# Shaping a nanobody against ribosomal protein uL13

A methionine on a helix of the target sits where several loops of a nanobody meet, offering them a flexible, oily side chain. The target is large ribosomal subunit protein uL13 from Prochlorococcus marinus. Every structure and outcome here is a model's prediction, not a laboratory measurement.

Target sequence: MNKTITPSLETIERNWFLVDAKDKTLGRLATEIATVLRGKNKPTFTPHLDTGDFVIVVNAEKVEVTGKKASQKLYRRHSGRPGGMKIEKFESLQERIPERIIEQAVKGMLPHNSLGRQQFKKLKVYKGADHPHAAQNPVLLNS

Starting nanobody: DVQLVESGGGLVQPGGSLRLSCAASESLSSDWVLAWYRQGPGEQRELVAVIFPFDITEYADSVKGRFTISRDNAKNMVYLLMSNLRPEDTAVYYCNRALWEPWGQGTQVTVSS

Folding the sequences together gives this model.
Amino acid sequence: MNKTITPSLETIERNWFLVDAKDKTLGRLATEIATVLRGKNKPTFTPHLDTGDFVIVVNAEKVEVTGKKASQKLYRRHSGRPGGMKIEKFESLQERIPERIIEQAVKGMLPHNSLGRQQFKKLKVYKGADHPHAAQNPVLLNS
Amino acid sequence: DVQLVESGGGLVQPGGSLRLSCAASESLSSDWVLAWYRQGPGEQRELVAVIFPFDITEYADSVKGRFTISRDNAKNMVYLLMSNLRPEDTAVYYCNRALWEPWGQGTQVTVSS
Repeated sequence: MNKTITPSLETIERNWFLVDAKDKTLGRLATEIATVLRGKNKPTFTPHLDTGDFVIVVNAEKVEVTGKKASQKLYRRHSGRPGGMKIEKFESLQERIPERIIEQAVKGMLPHNSLGRQQFKKLKVYKGADHPHAAQNPVLLNS
Repeated sequence: DVQLVESGGGLVQPGGSLRLSCAASESLSSDWVLAWYRQGPGEQRELVAVIFPFDITEYADSVKGRFTISRDNAKNMVYLLMSNLRPEDTAVYYCNRALWEPWGQGTQVTVSS
């Protein structure tokens, strides 16, 4: 005897997954993450409801980034002070905030609306090997 | 919703070149992940090339060194420059945002002597 499950935000079971970015290409990594965040890997997936899971990414500093054009492009950032616009090369951005590279790639694969912003909030990216989510009992996402 | 329309396909001899174009119905965002896919006869659709924020690019191993993805946000265009084409590159080529549905009609590329 089986019941059809109709998901709602309050009844959605959300799991936690751990992904090691070390020696993975950005494209493979971001695709795996976005698929989990969107819930497309789950039988309860619906296109207008956030059924996805949480993803913890560690070792963001060790993700493989290819393409010479990306390494040569200049990027602007705001320092938080009046007149504080800064310009830096991609390599400097990657050294300073490697989490941003992964976050932006994943965000670019999510809906650009309130649903996508909700899904993006479930992504937790860390530069090194440590993260503060042990209590959630994350399961290693096999790759 | 943005619409992406592919063009530039055709019949080409092995070793030849083609440039595929993908026109967007509205302004492209530099934050989007844009990609070219292809589907050969009786095969599943596969990723060919992808361009990420910060213009990072990645390619399928089968096309690495022969294909180049690029975009021109001012013209709302995504391109796939294909060189040294082989018969196994014969497919319908699709442009889309990564992990997005629905798909356009695609553009046929046929590599035949």

Numbering runs sequentially along each chain and follows no antibody scheme. The methionine is the target's Met109, which the nanobody reaches with Val33 in CDR1, Phe52 in CDR2, and Ala98 and Leu99 in CDR3. Each candidate carries one or more substitutions in the nanobody and is compared with its parent, the best design so far.

## 1. Candidate W32L

The predicted consequence of W32L for complex formation is a gain. The original tryptophan in CDR1 rests against the target's His112 and hydrogen-bonds to it. Leucine gives up the bond but keeps the contact, while the nanobody's Leu99 and Trp100 newly reach the target's Thr31 and Arg38, respectively. The smaller side chain may let CDR3 settle closer. W32L is carried forward.

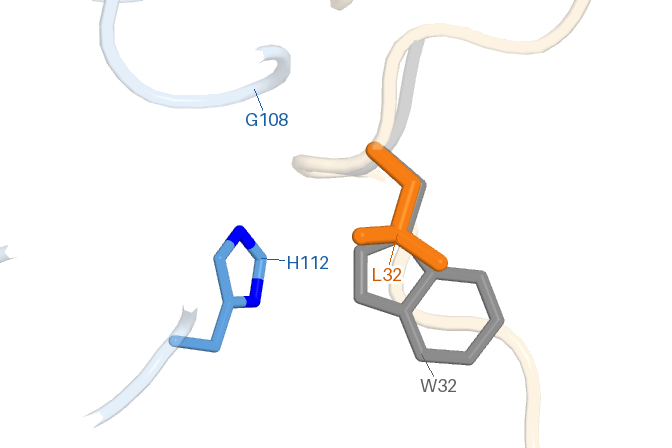
W32L beside the target's Gly108 and His112, with the old side chain gray, the new one orange and target residues blue. Dashes in these pictures mark polar contacts in a single prediction; the text counts only contacts that most of the models share.

## 2. Candidate V33D

When evaluated, V33D is predicted to hurt binding badly. Valine in CDR1 lies against the target's Ala105, Gly108 and Met109, and forms a backbone-to-backbone hydrogen bond with Gly108. With aspartate, the nanobody has no reliable placement. Burying a charge on this nonpolar patch probably costs too much, and the parent stays.

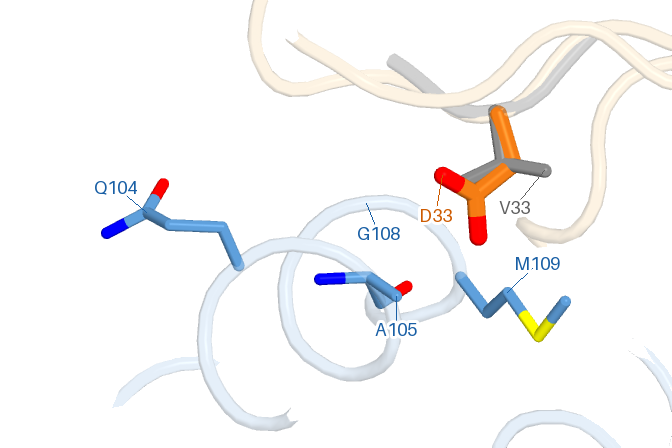
V33D laid onto the parent's pose, near the target's Gln104, Ala105, Gly108 and Met109.

## 3. Candidate E58I

Predicted binding strength for E58I seems far lower than for the parent. Glutamate in CDR2 hydrogen-bonds to the backbone of the target's Leu26 and Gly27, and also touches Leu26. Isoleucine's side chain cannot form hydrogen bonds, which may explain why no convincing complex emerges. Glu58 is kept.

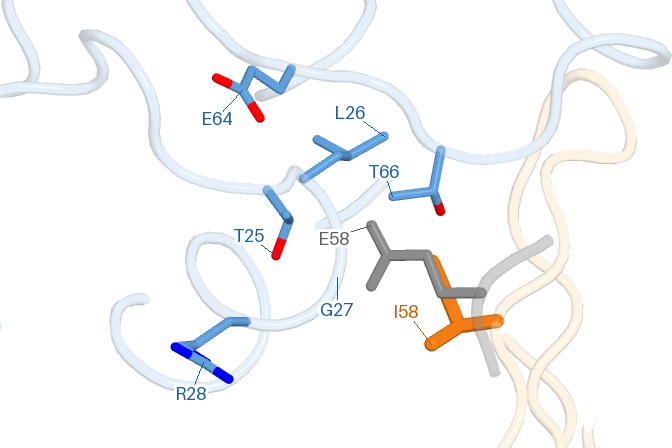
E58I near the target's Thr25, Leu26, Gly27 and Arg28.

## 4. Candidate A98F

For A98F, the computed effect on complex formation is a gain. Alanine and phenylalanine both contact the target's Met109 from CDR3, but an aromatic ring offers methionine a broader surface.

The surrounding contacts shift too. The nanobody's Arg97 and Trp100 gain hydrogen bonds to the target backbone at Gly108 and Met109, respectively. Its Leu99 loses contact with the target's Ala34 and a backbone hydrogen bond to Arg38. The benefit may come from reseating the loop as much as from the ring itself. A98F joins W32L in the parent.

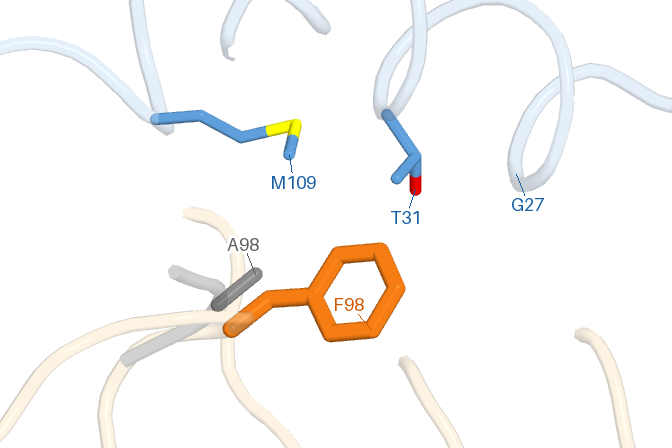
A98F with the target's Gly27, Thr31 and Met109.

## 5. Candidate E58N

E58N is expected to hurt binding severely. Glutamate's bonds to the backbone of the target's Leu26 and Gly27 give way to a complex that cannot be modelled with confidence. Asparagine can form hydrogen bonds, but it is shorter and neutral, so polarity alone appears insufficient. The parent is unchanged.

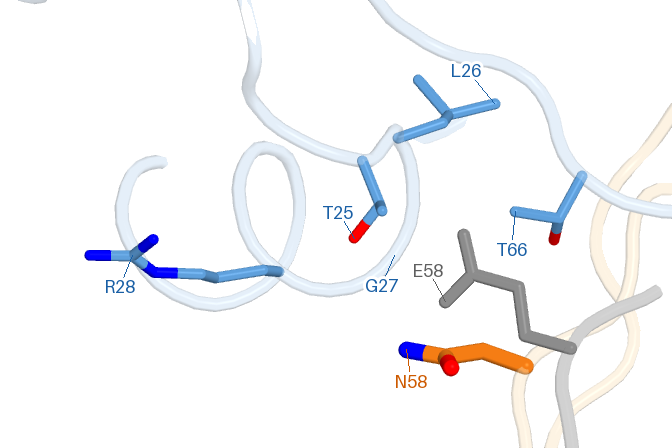
E58N near the target's Thr25, Leu26, Gly27 and Thr66.

## 6. Candidate P53S

The P53S variant seems, in the prediction, to bind far more weakly than the parent. Proline in CDR2 sits against the target's Gln104 and Ala105, whereas serine only grazes them. Proline also restricts the backbone, so serine may sacrifice loop shape along with nonpolar contact. Pro53 stays.

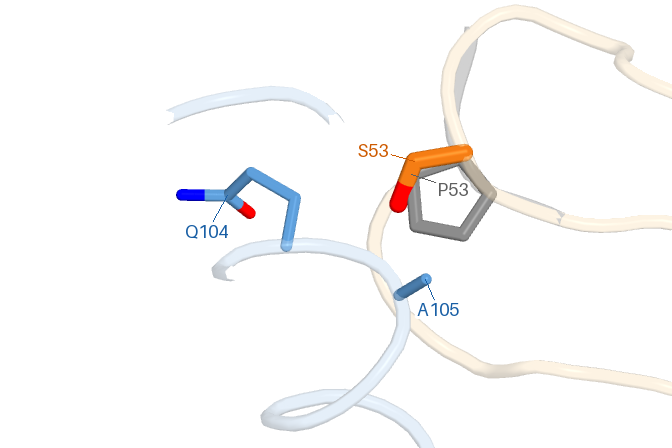
P53S beside the target's Gln104 and Ala105.

## 7. Candidate I56F with E58D

Together, I56F and E58D bring a large predicted loss in complex formation. In the parent, Ile56 nestles among the target's Leu26, Val65 and Phe90, while Glu58 holds the backbone of Leu26 and Gly27. The candidate finds no dependable pose. Phenylalanine may crowd the pocket and aspartate may fall short of the backbone, but the effects cannot be separated. Neither substitution is kept.

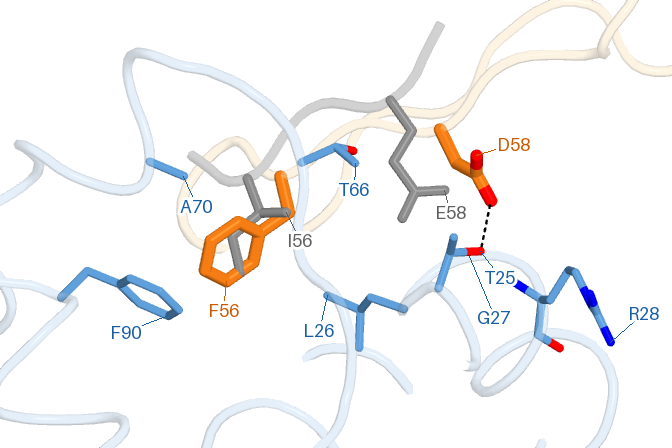
I56F and E58D near the target's Leu26, Gly27, Thr66 and Phe90.

## 8. Candidate F54Y with D55S

Evaluation of F54Y with D55S predicts serious harm to binding. Phe54 in CDR2 fills a pocket lined by the target's Tyr75, Phe90, Leu93, Arg100, Ile101 and Gln104, and its backbone hydrogen-bonds to Tyr75. Next to it, the nanobody's Asp55 forms a salt bridge with the target's Lys73.

With both replaced, the docking becomes uncertain. Tyrosine would put a hydroxyl into a largely nonpolar space, and serine cannot form the salt bridge. Either could be responsible, and the parent stands.

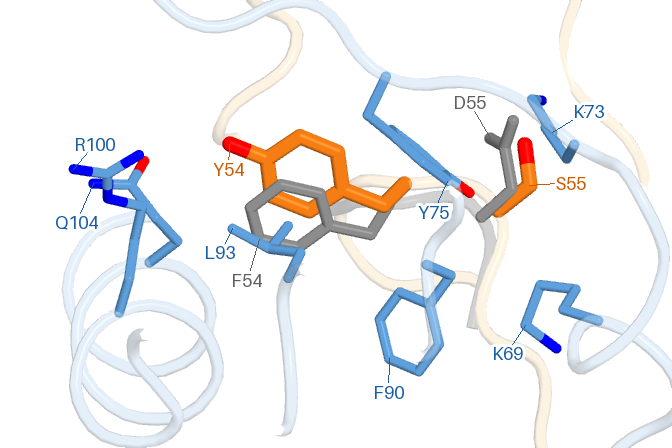
F54Y and D55S laid onto the parent's pose, near the target's Lys73, Tyr75, Phe90 and Leu93.

## 9. Candidate L99G

Modelled binding strength for L99G seems lower than for the parent. Leucine in CDR3 covers the target's Thr31 and Met109, but glycine leaves them and merely brushes Arg38. Elsewhere, the nanobody's Glu58 gains contact with the target's Leu26, and its Pro53 loses contact with Ala105. The missing nonpolar side chain is the likely cost, so Leu99 remains.

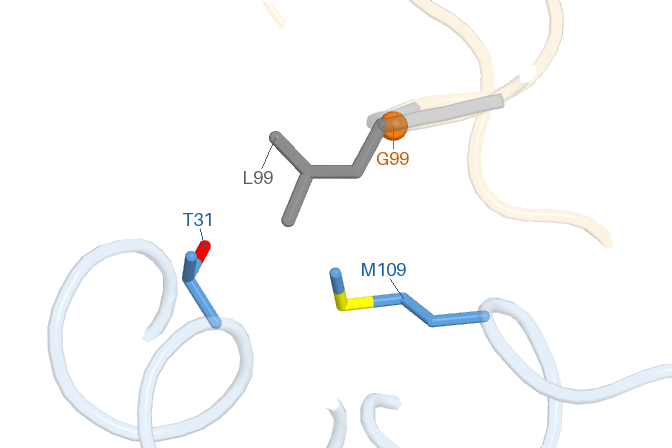
L99G with the target's Thr31 and Met109.

## 10. Candidate L32I with P53D

The predicted result of pairing L32I with P53D is a steep loss in complex formation. The parent's Leu32 meets the target's His112, and its Pro53 meets Gln104 and Ala105. The candidate has no trustworthy pose. The earlier serine result makes losing proline a plausible cause, though isoleucine's different branching could also matter. Both substitutions are dropped.

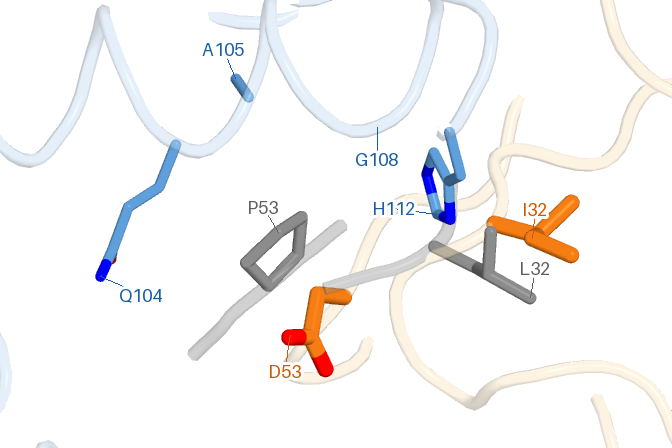
L32I and P53D near the target's Gln104, Ala105, Gly108 and His112.

## 11. Candidate R97N

R97N is computed to hurt binding greatly. Arginine in CDR3 hydrogen-bonds to the backbone of the target's Gly108 and Leu110, while asparagine retains only the Gly108 bond. The nanobody's Trp100 also loses its bond to the Met109 backbone, and its Pro53 and Leu99 slip off the target's Ala105 and Thr31, respectively.

New contacts, from the nanobody's Phe52 to Met109 and from Leu99 to the target's Arg38 and Leu110, do not compensate. Arginine's long reach and several hydrogen-bond donors probably hold the loop in position. The parent keeps it.

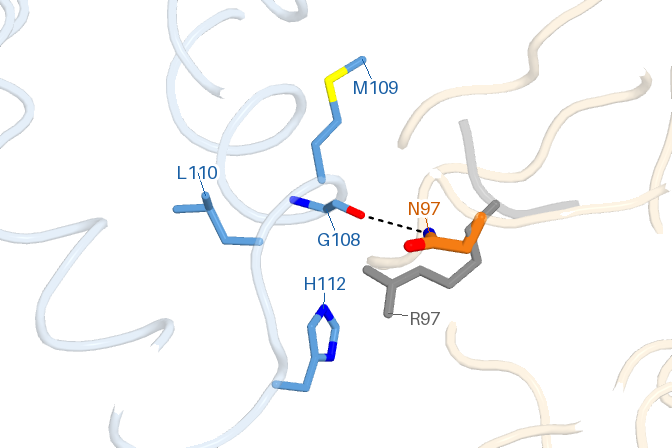
R97N beside the target's Gly108, Met109, Leu110 and His112.

## 12. Candidate I56K with F98R

With I56K and F98R, predicted binding seems far weaker than the parent's. Ile56 normally contacts the target's Leu26, Val65 and Phe90, and Phe98 contacts Met109. Each substitution puts a positive charge against a nonpolar surface, and no credible complex results. Burying either charge could explain this. Neither is carried forward.

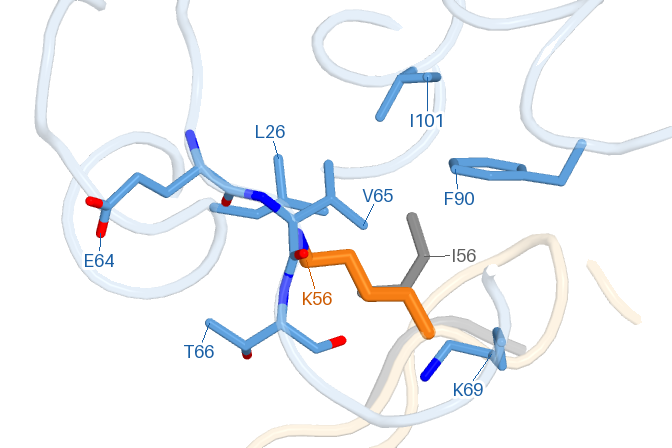
I56K laid onto the parent's pose, near the target's Leu26, Val65, Phe90 and Ile101.

## 13. Candidate E58S

For complex formation, E58S means a large predicted loss. Glutamate's hold on the backbone of the target's Leu26 and Gly27 is replaced by an uncertain pose. These residues begin a helix, where exposed backbone NH groups commonly welcome a negative charge. Serine, asparagine and isoleucine all lack both that charge and glutamate's length, which could account for all three results. Glu58 stays.

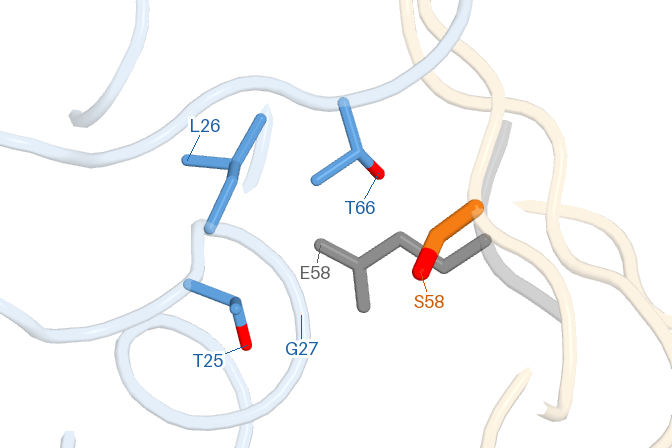
E58S with the target's Thr25, Leu26, Gly27 and Thr66.

## 14. Candidate D31E with P53K

The combination of D31E and P53K is predicted to hurt binding heavily. The parent's Asp31 in CDR1 only skims the target's Gln104, Gly108 and His112, while its Pro53 rests on Gln104 and Ala105. The candidate cannot be placed reliably. Every candidate lacking this proline fares poorly, which points to P53K, although D31E is not tested alone. The parent is retained.

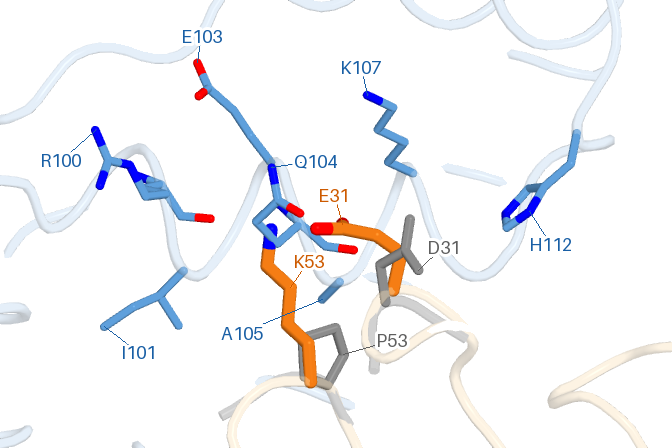
P53K and D31E laid onto the parent's pose, near the target's Gln104, Ala105, Lys107 and His112.

## 15. Candidate D31G with L99M

Predicted binding strength for D31G with L99M seems higher than for the parent. Like the aspartate before it, glycine makes only glancing contact with the target's Gln104 and Gly108, and it no longer skims His112. Methionine keeps leucine's contacts with the target's Thr31 and Met109.

These contacts do not explain the gain. Glycine may relax CDR1, or flexible methionine may fit more snugly, but neither can be credited alone. Both substitutions are kept.

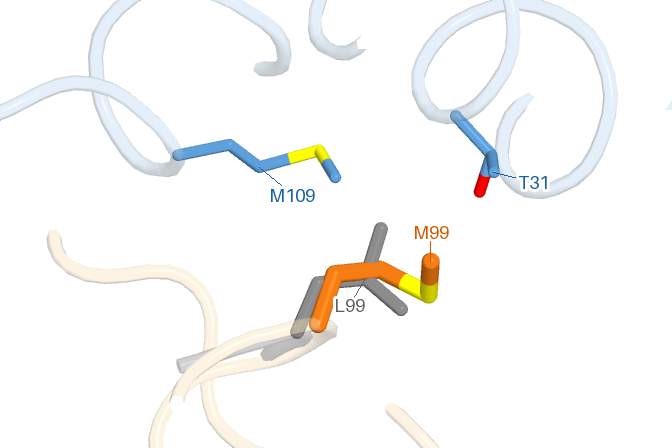
L99M with the target's Thr31 and Met109.

## The resulting design

The best design carries D31G, W32L, A98F and L99M. It is predicted to bind far better than the starting nanobody, with a confidently modelled interface that also includes a hydrogen bond from the nanobody's Glu26 to the target's His112.

Final nanobody: DVQLVESGGGLVQPGGSLRLSCAASESLSSGLVLAWYRQGPGEQRELVAVIFPFDITEYADSVKGRFTISRDNAKNMVYLLMSNLRPEDTAVYYCNRFMWEPWGQGTQVTVSS

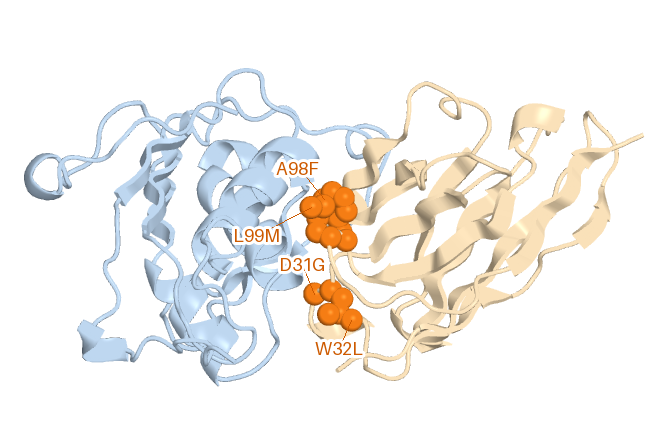
The whole final complex, with the target pale blue, the nanobody pale orange and side chains that differ from the start shown as orange spheres.

## What this target wants from a binder

The predictions favor nonpolar cover around the target's Met109: valine at nanobody position 33, phenylalanine at 98, and methionine or leucine at 99, supported by Trp100. Against the target's His112, they prefer leucine to tryptophan at position 32. In CDR2, they favor keeping Pro53 against the target helix, with Phe54 and Ile56 in the nonpolar pockets around the target's Phe90, though those two are changed only alongside other substitutions.

The favored polar anchors are long, charged side chains that reach the target's backbone: the nanobody's Glu58 to Leu26 and Gly27, and its Arg97 to Gly108 and Leu110. The best design also keeps the salt bridge from its Asp55 to the target's Lys73. The predictions argue against shortening or neutralizing the backbone anchors, replacing the proline, removing the side chain at position 99, or placing charges on the nonpolar patches.